A methionine on one of the target's strands lies at the heart of this site, with helices and loops around it. The target is a GIY-YIG domain-containing protein, possibly just one domain of it, and the binder is a nanobody. All structures and binding outcomes here come from computation, and none has been measured.

Target sequence: MKEKQNVTYILQCSDGTLYTGWTNNLEKRLERHNAGQGAKYTRGRGPVKLMYMEEHETRQEAMQREAWIKKLTRKEKEALIHGQASVIK

Starting nanobody: QVQLQESGGGLVQPGGSLRLSCAASGRTSDIFAVSWFRQAPGKEREFVAVATLLGGGTFYADSVQGRFTVSRDDAKNTVYLQMNSLKPEDTAVYYCAIRLRRRGPYSPDYWGQGTQVTVSS

Modelled complex:
Amino acid sequence: MKEKQNVTYILQCSDGTLYTGWTNNLEKRLERHNAGQGAKYTRGRGPVKLMYMEEHETRQEAMQREAWIKKLTRKEKEALIHGQASVIK
Amino acid sequence: QVQLQESGGGLVQPGGSLRLSCAASGRTSDIFAVSWFRQAPGKEREFVAVATLLGGGTFYADSVQGRFTVSRDDAKNTVYLQMNSLKPEDTAVYYCAIRLRRRGPYSPDYWGQGTQVTVSS
């Protein structure tokens, strides 16, 4: 059995837009997005590609981080993807 | 626990091509992404490209978009950076770096030692 996860992630959709979410099972979540059974936003925008992930100790931390990332500009989300978090706080 | 070995650097004329390799060994199962960075003398290290091993994403700095391509060979735990149409401003030490799945978002977990790329007449 695999250990439970609390993951915040960023996807790139087929139209180039970025989608932020959280999950307790990243691999299955990606399968669902690509099978057209993901979030409403990503349906019709597949296939999606995983661009970024963070693991957290609790569901609440992952959800709080998701909310924070959703407020970032496109350029700031790209900085997370690059591994250049020093350009955002 | 992860060791990175870059190779493929060298001296090339403007307009030429090189392919860099980043081979990972050791405990590689937790690797989320492989990135390339570069640092020219007297400048800050800058992002070049990233490939995510889960989910297949790639992303490039604006300065290399359309000229550089990342690819990978999962059987060899190796990521490549194909560099075409090289310019003198591409001269730098190129580093590969990895981020683990279980780490936070801010900086790479492991770095290679670097390989020199020099673009000059």

The methionine is the target's Met51, and the nanobody meets it with Thr52 and Phe59 of CDR2 and Phe32 of CDR1. Numbering runs sequentially along each chain, not by an antibody scheme. Every substitution is in the binder, and each candidate is built on and compared with the current lead, initially the starting design.

## Thr52Ile

Is a colleague right to think that Thr52Ile weakens binding? No, predicted binding is comparable, and the lead stays. Threonine hydrogen-bonds to the target's Leu50 backbone and packs against Met51. Isoleucine packs against both but has no hydroxyl for the bond. That extra packing, with a new salt bridge from binder Arg101 to target Glu55, may offset the loss.

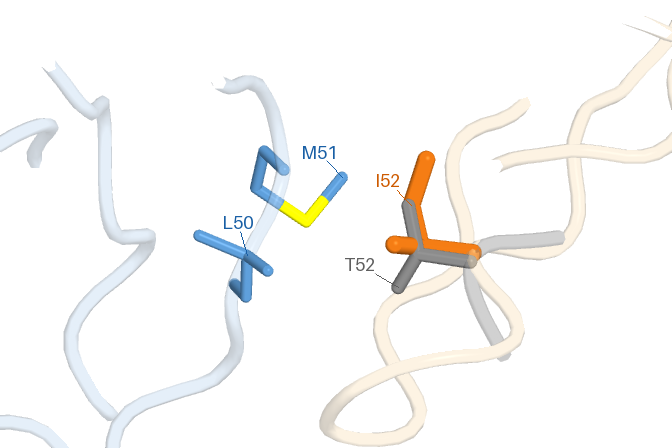
Thr52Ile beside target Leu50 and Met51, with the old side chain gray, the new one orange and target residues blue. The close-ups each come from a single predicted structure, whose polar contacts are dashed; only those that persist from model to model count as bonds in the text.

## Gly55Ala/Pro105Glu

Will the target be bound less tightly after Gly55Ala/Pro105Glu? No, about equally tightly in the model, so neither is kept. In CDR2, alanine only grazes the target around Leu50, as glycine does. In CDR3, glutamate gives up proline's packing on target Tyr52 and Glu54, while framework Phe37 gains contact with target Gln84. These changes may balance.

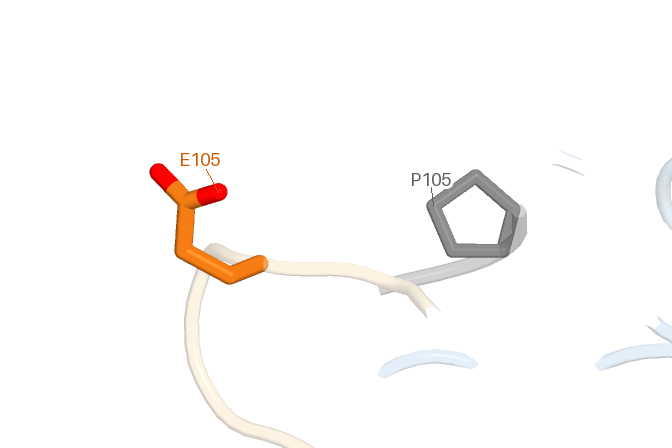
Pro105Glu, with the old binder laid onto the new pose and no target residue near enough to draw.

## Ile98Pro

What is the likely effect of Ile98Pro? A large predicted gain, making this the current lead. Neither residue at this CDR3 position holds a steady target contact, so proline may work by restricting the loop's shape. Binder Ser35 gains a hydrogen bond to the target's His82 backbone, and binder Arg103 packs on target Glu54, though near the like-charged Arg65. Binder Phe32 loses target Leu50.

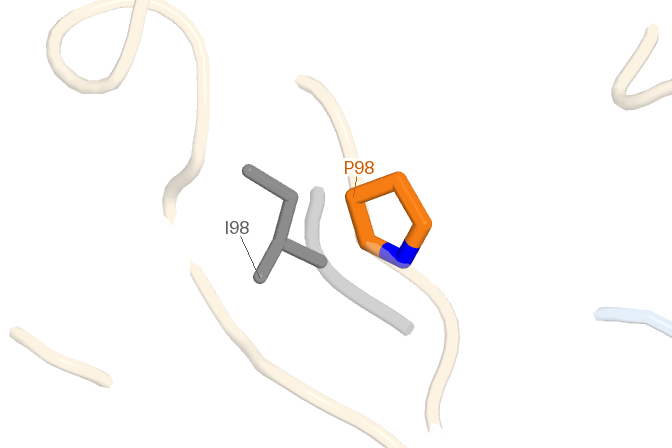
Ile98Pro, with no target residue near enough to draw.

## Gly57Ser

Would one anticipate weaker binding from Gly57Ser? Yes, far weaker binding is predicted, and the candidate is dropped. This CDR2 glycine lightly touches the target's Lys49, Leu50 and Met51. With serine, the model finds no reliable placement for the binder. Perhaps a side chain lacks room here, or the loop needs glycine's backbone freedom.

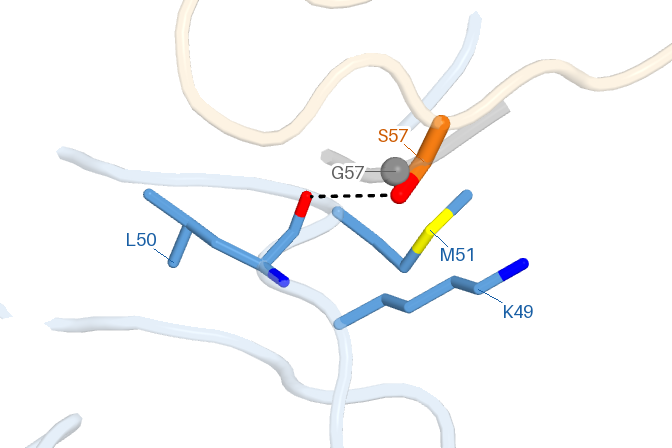
Gly57Ser beside target Lys49, Leu50 and Met51.

## Arg102Lys

Does Arg102Lys bind more poorly, as a colleague suspects? No, computed binding is similar, and arginine stays. In CDR3, arginine brushes the target's Glu55 and Glu57, and lysine only Glu55. Keeping a positive charge beside these acids plausibly explains the tolerance.

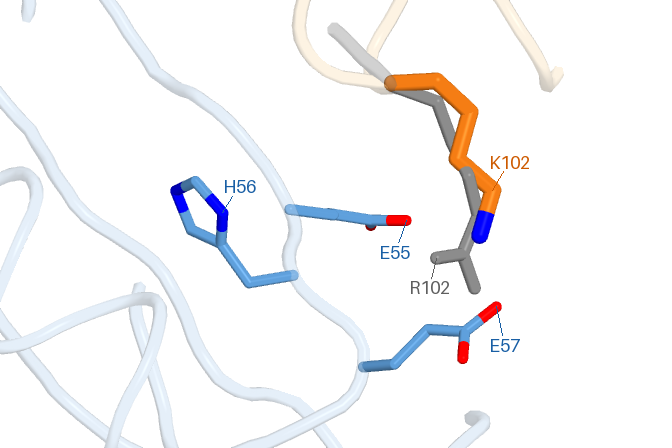
Arg102Lys near target Glu55, His56 and Glu57.

## Leu100Arg

Will Leu100Arg loosen the hold on the target? No, the hold is predicted to tighten, and this becomes the current lead. Leucine at this CDR3 position has no lasting contact, whereas arginine just reaches target Met53. Binder Tyr106 also gains packing on target Gly83. These small changes do not clearly explain the gain.

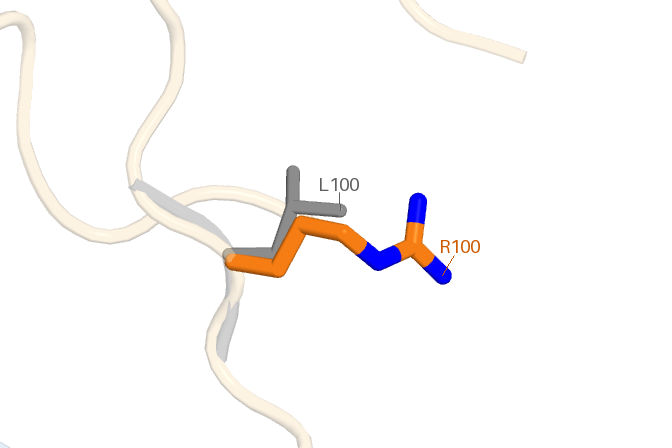
Leu100Arg, with no target residue near enough to draw.

## Phe32Tyr

What is Phe32Tyr likely to do? It weakens predicted binding and is set aside. Both rings pack on the target's Tyr52 and Met53, and tyrosine adds a hydrogen bond to the Met53 backbone. CDR3 gains contacts too. However, binder Gly55 and Gly57 lose the backbone hydrogen bonds they make with target Leu50 in the current lead, and binder Arg99 loses its bond to the target's Leu80 backbone. Accommodating the hydroxyl may pull the binder out of register.

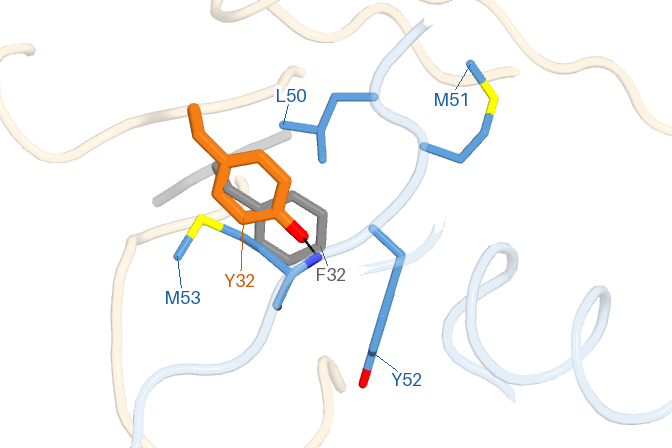
Phe32Tyr beside target Leu50, Met51, Tyr52 and Met53.

## Arg101Phe

Should one expect Arg101Phe to bind less well? Yes, the modelled loss is large, so arginine stays. In CDR3, it packs on target Met53 and Glu55, and holds Glu55 through both a backbone hydrogen bond and a salt bridge. Phenylalanine preserves all but the salt bridge, suggesting that charge matters. Binder Gly57 also loses its bond to target Leu50.

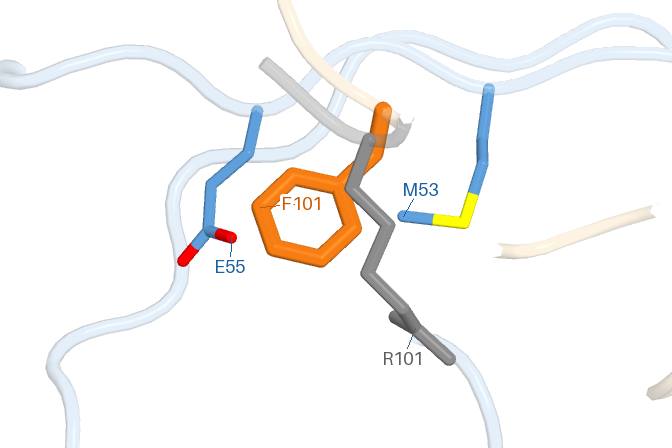
Arg101Phe beside target Met53 and Glu55.

## Gly55Ile/Arg102His

Is a colleague justified in expecting poorer binding from Gly55Ile/Arg102His? Yes, predicted binding is much poorer, and both are discarded. Isoleucine packs on target Leu30, but the backbone bonds from binder positions 55 and 57 to target Leu50 disappear. Histidine, mostly uncharged, loses the salt bridge that Arg102 makes with target Glu57 in this lead. Either substitution could be responsible.

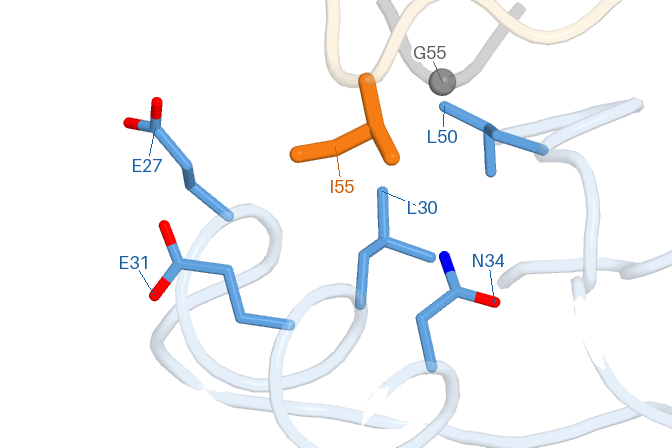
Gly55Ile near target Glu27, Leu30, Glu31, Asn34 and Leu50.

## Gly55Asp

Will the target be held less tightly after Gly55Asp? Yes, far less tightly in the model, and glycine stays. Aspartate packs against and hydrogen-bonds with target Lys49 and Leu50, but the pose shifts. Binder Gly57 loses target Leu50, Phe32 loses target Tyr52, and Arg99 loses target Leu80. Since alanine was tolerated in an earlier pair, the difficulty may be fitting anything larger.

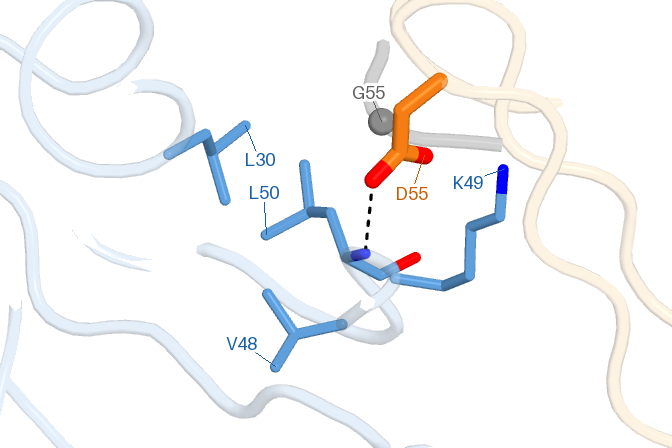
Gly55Asp beside target Leu30, Val48, Lys49 and Leu50.

## Phe59Tyr/Arg100Leu

What is the likely result of Phe59Tyr/Arg100Leu? A predicted loss, leaving the lead unchanged. Phenylalanine packs on target Met51 and the helix residues Glu78, Ile81 and His82. Tyrosine adds a hydrogen bond to Glu78 but loses Ile81. Leucine loses the light touch on target Met53, and binder Gly57's bond to target Leu50 goes. Undoing the earlier gain at position 100 could account for the result.

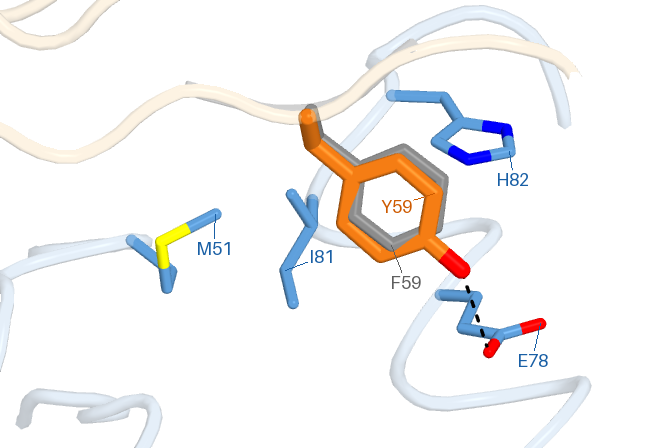
Phe59Tyr among target Met51, Glu78, Ile81 and His82.

## Phe32Leu

Would one anticipate weaker binding from Phe32Leu? Yes, the computed drop is large, and phenylalanine stays. The smaller leucine keeps target Met53 but loses Tyr52, and both CDR2 glycines lose their bonds to target Leu50. Together with the tyrosine result, this suggests that a plain aromatic ring seats the binder best.

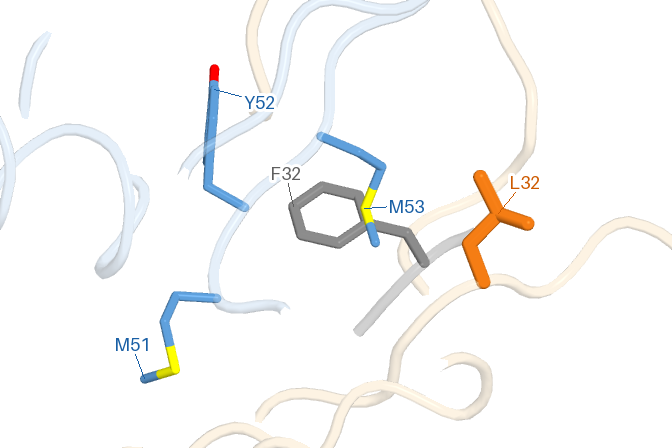
Phe32Leu beside target Met51, Tyr52 and Met53.

## Phe59Tyr/Tyr106Trp

Does Phe59Tyr/Tyr106Trp bind more poorly, as a colleague supposes? No, predicted binding is comparable, and neither is adopted. Tyr59 keeps all of phenylalanine's packing and hydrogen-bonds to target Glu78. In CDR3, tryptophan extends tyrosine's contact with target Gly83 and Ala85 to Leu80 and Ile88. The added contacts bring no evident benefit, but Tyr59's tolerance here points toward Arg100Leu as the earlier pair's problem.

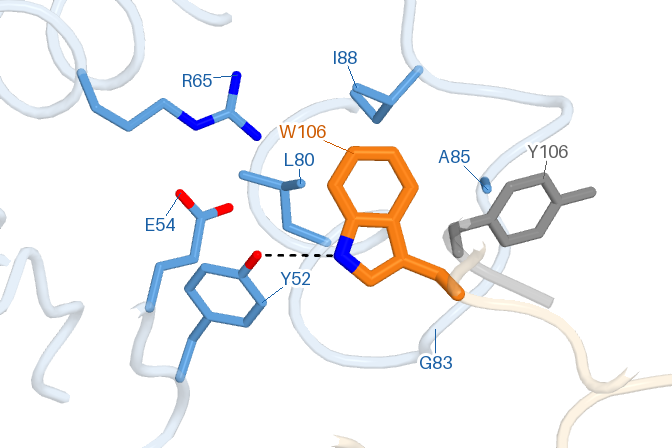
Tyr106Trp among target Tyr52, Glu54, Arg65, Leu80, Gly83, Ala85 and Ile88.

## Arg101Tyr

Will Arg101Tyr loosen binding? Yes, greatly, according to the prediction, so it is not kept. Like phenylalanine, tyrosine retains the packing on target Met53 and Glu55 and the backbone bond, but forms no salt bridge. A hydroxyl apparently cannot replace the positive charge.

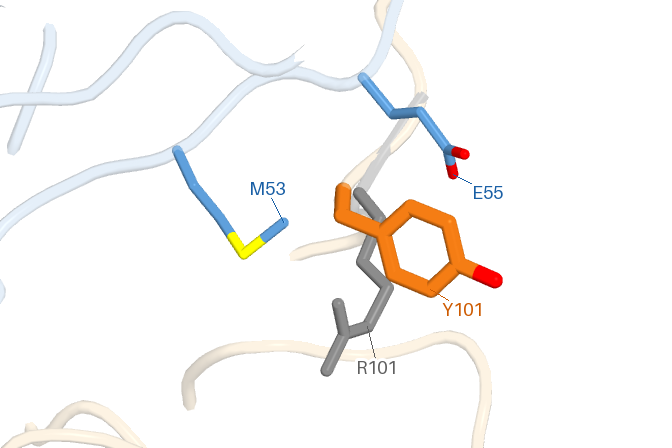
Arg101Tyr beside target Met53 and Glu55.

## Thr52Lys/Tyr106Ser

What is Thr52Lys/Tyr106Ser likely to do? It causes a large predicted loss and is dropped. No dependable pose emerges, so new contacts cannot be read. Lysine puts a long, charged chain where threonine fits against target Leu50 and Met51, while serine removes the ring that rests on target Gly83 and Ala85. This pair cannot separate the two effects.

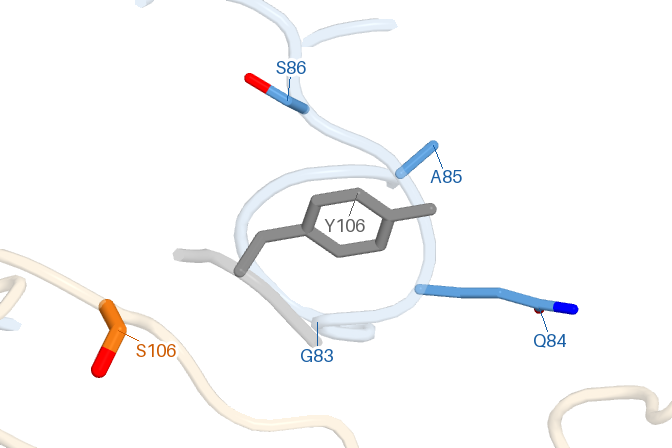
Tyr106Ser near target Gly83, Gln84, Ala85 and Ser86, with the variant laid onto the earlier design's pose.

## Tyr106Asn

Should one expect Tyr106Asn to bind less well? No, comparable binding is expected, and the lead stands. Asparagine gives up tyrosine's packing on target Gly83 and Ala85 and makes no steady contact. The ring therefore seems dispensable, which casts suspicion on Thr52Lys in the preceding pair.

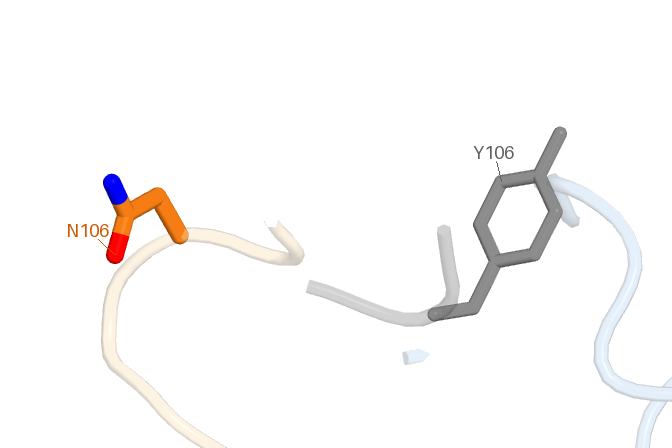
Tyr106Asn, with the old binder laid onto the new pose and no target residue near enough to draw.

## Leu54Phe/Arg99Asn

Is a colleague right that Leu54Phe/Arg99Asn binds more poorly? No, it is predicted to bind more strongly and becomes the current lead. In CDR2, phenylalanine keeps leucine's packing on target Leu26 and Leu50 but not Glu27 or Leu30. In CDR3, asparagine gives up arginine's bonds to the target's Leu80 and Ile81 backbone and only skims Ile81 through Gln84. Binder Ala97 and Asp109 now pack on target Gln84, and binder Arg103 gains a salt bridge with target Glu54. CDR3 may settle better, but neither substitution can be credited alone.

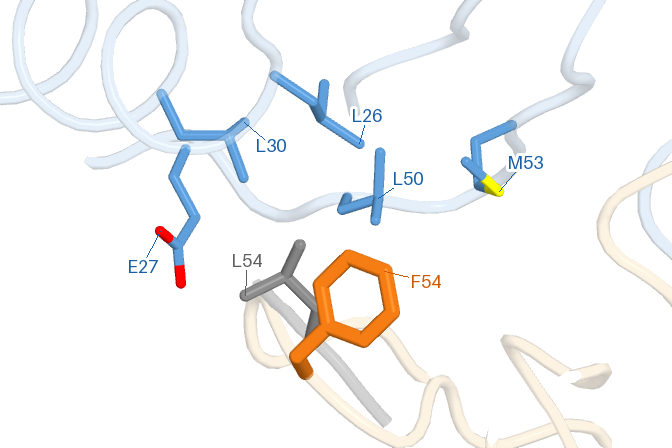
Leu54Phe near target Leu26, Glu27, Leu30, Leu50 and Met53.

## Pro98Ile

Will the target be bound less tightly after Pro98Ile? Yes, much less tightly in the model, so proline stays. It only grazes target Gln84, yet restoring isoleucine leaves the binder without a reliable pose. This supports a role in shaping CDR3.

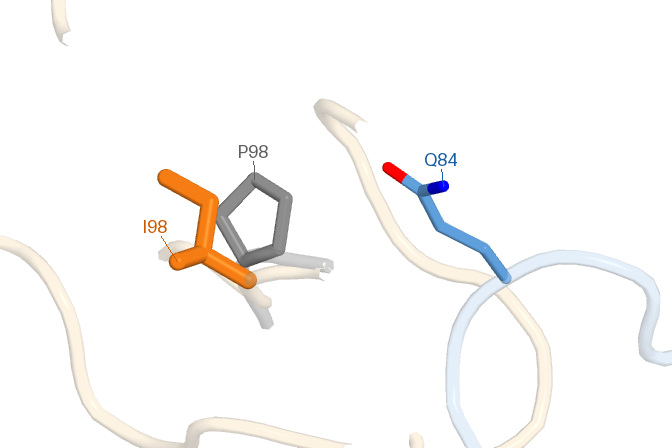
Pro98Ile near target Gln84, with the variant laid onto the earlier design's pose.

## What this target wants

The best design carries Leu54Phe/Ile98Pro/Arg99Asn/Leu100Arg. It is predicted to bind far better than the starting nanobody, with a confidently modelled interface.

Final nanobody: QVQLQESGGGLVQPGGSLRLSCAASGRTSDIFAVSWFRQAPGKEREFVAVATLFGGGTFYADSVQGRFTVSRDDAKNTVYLQMNSLKPEDTAVYYCAPNRRRRGPYSPDYWGQGTQVTVSS

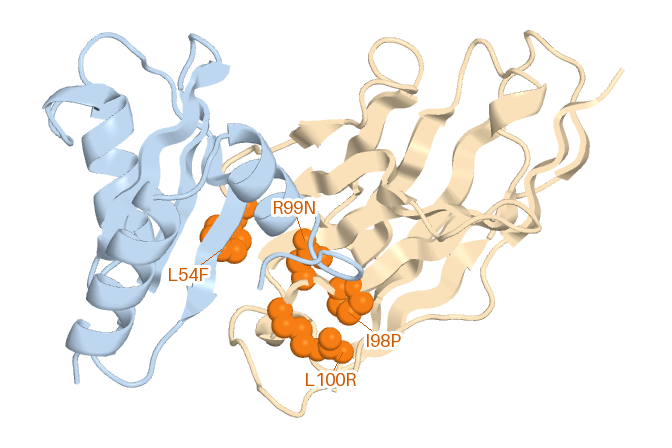
The whole final complex, with the target pale blue, the binder pale orange and side chains that differ from the start as orange spheres.

The predictions favor a close fit along the target's strand from Leu50 to Glu55. Binder Gly55 and Gly57 bond to the Leu50 backbone, and Phe32 lays a plain ring on Tyr52 and Met53. Binder position 52 takes a compact threonine or isoleucine, and position 59 an aromatic ring against target Met51, Glu78 and His82.

In CDR3, they favor proline at 98, arginine at 100, and above all a positive Arg101 facing target Glu55. Binder Arg102 and Arg103 add salt bridges to the acidic patch of Glu54, Glu55 and Glu57. Phe54 with Asn99 is favored as a pair, while framework Phe37, Phe47 and Trp111 cover the target's His82, Gln84 and Ala85. Position 106 appears permissive.

The predictions argue against serine at binder position 57, side chains larger than alanine at 55, tyrosine or leucine at 32, neutral rings at 101, isoleucine at 98 and probably lysine at 52. Here, a new contact seems a poor trade when it disturbs the backbone bonds to target Leu50.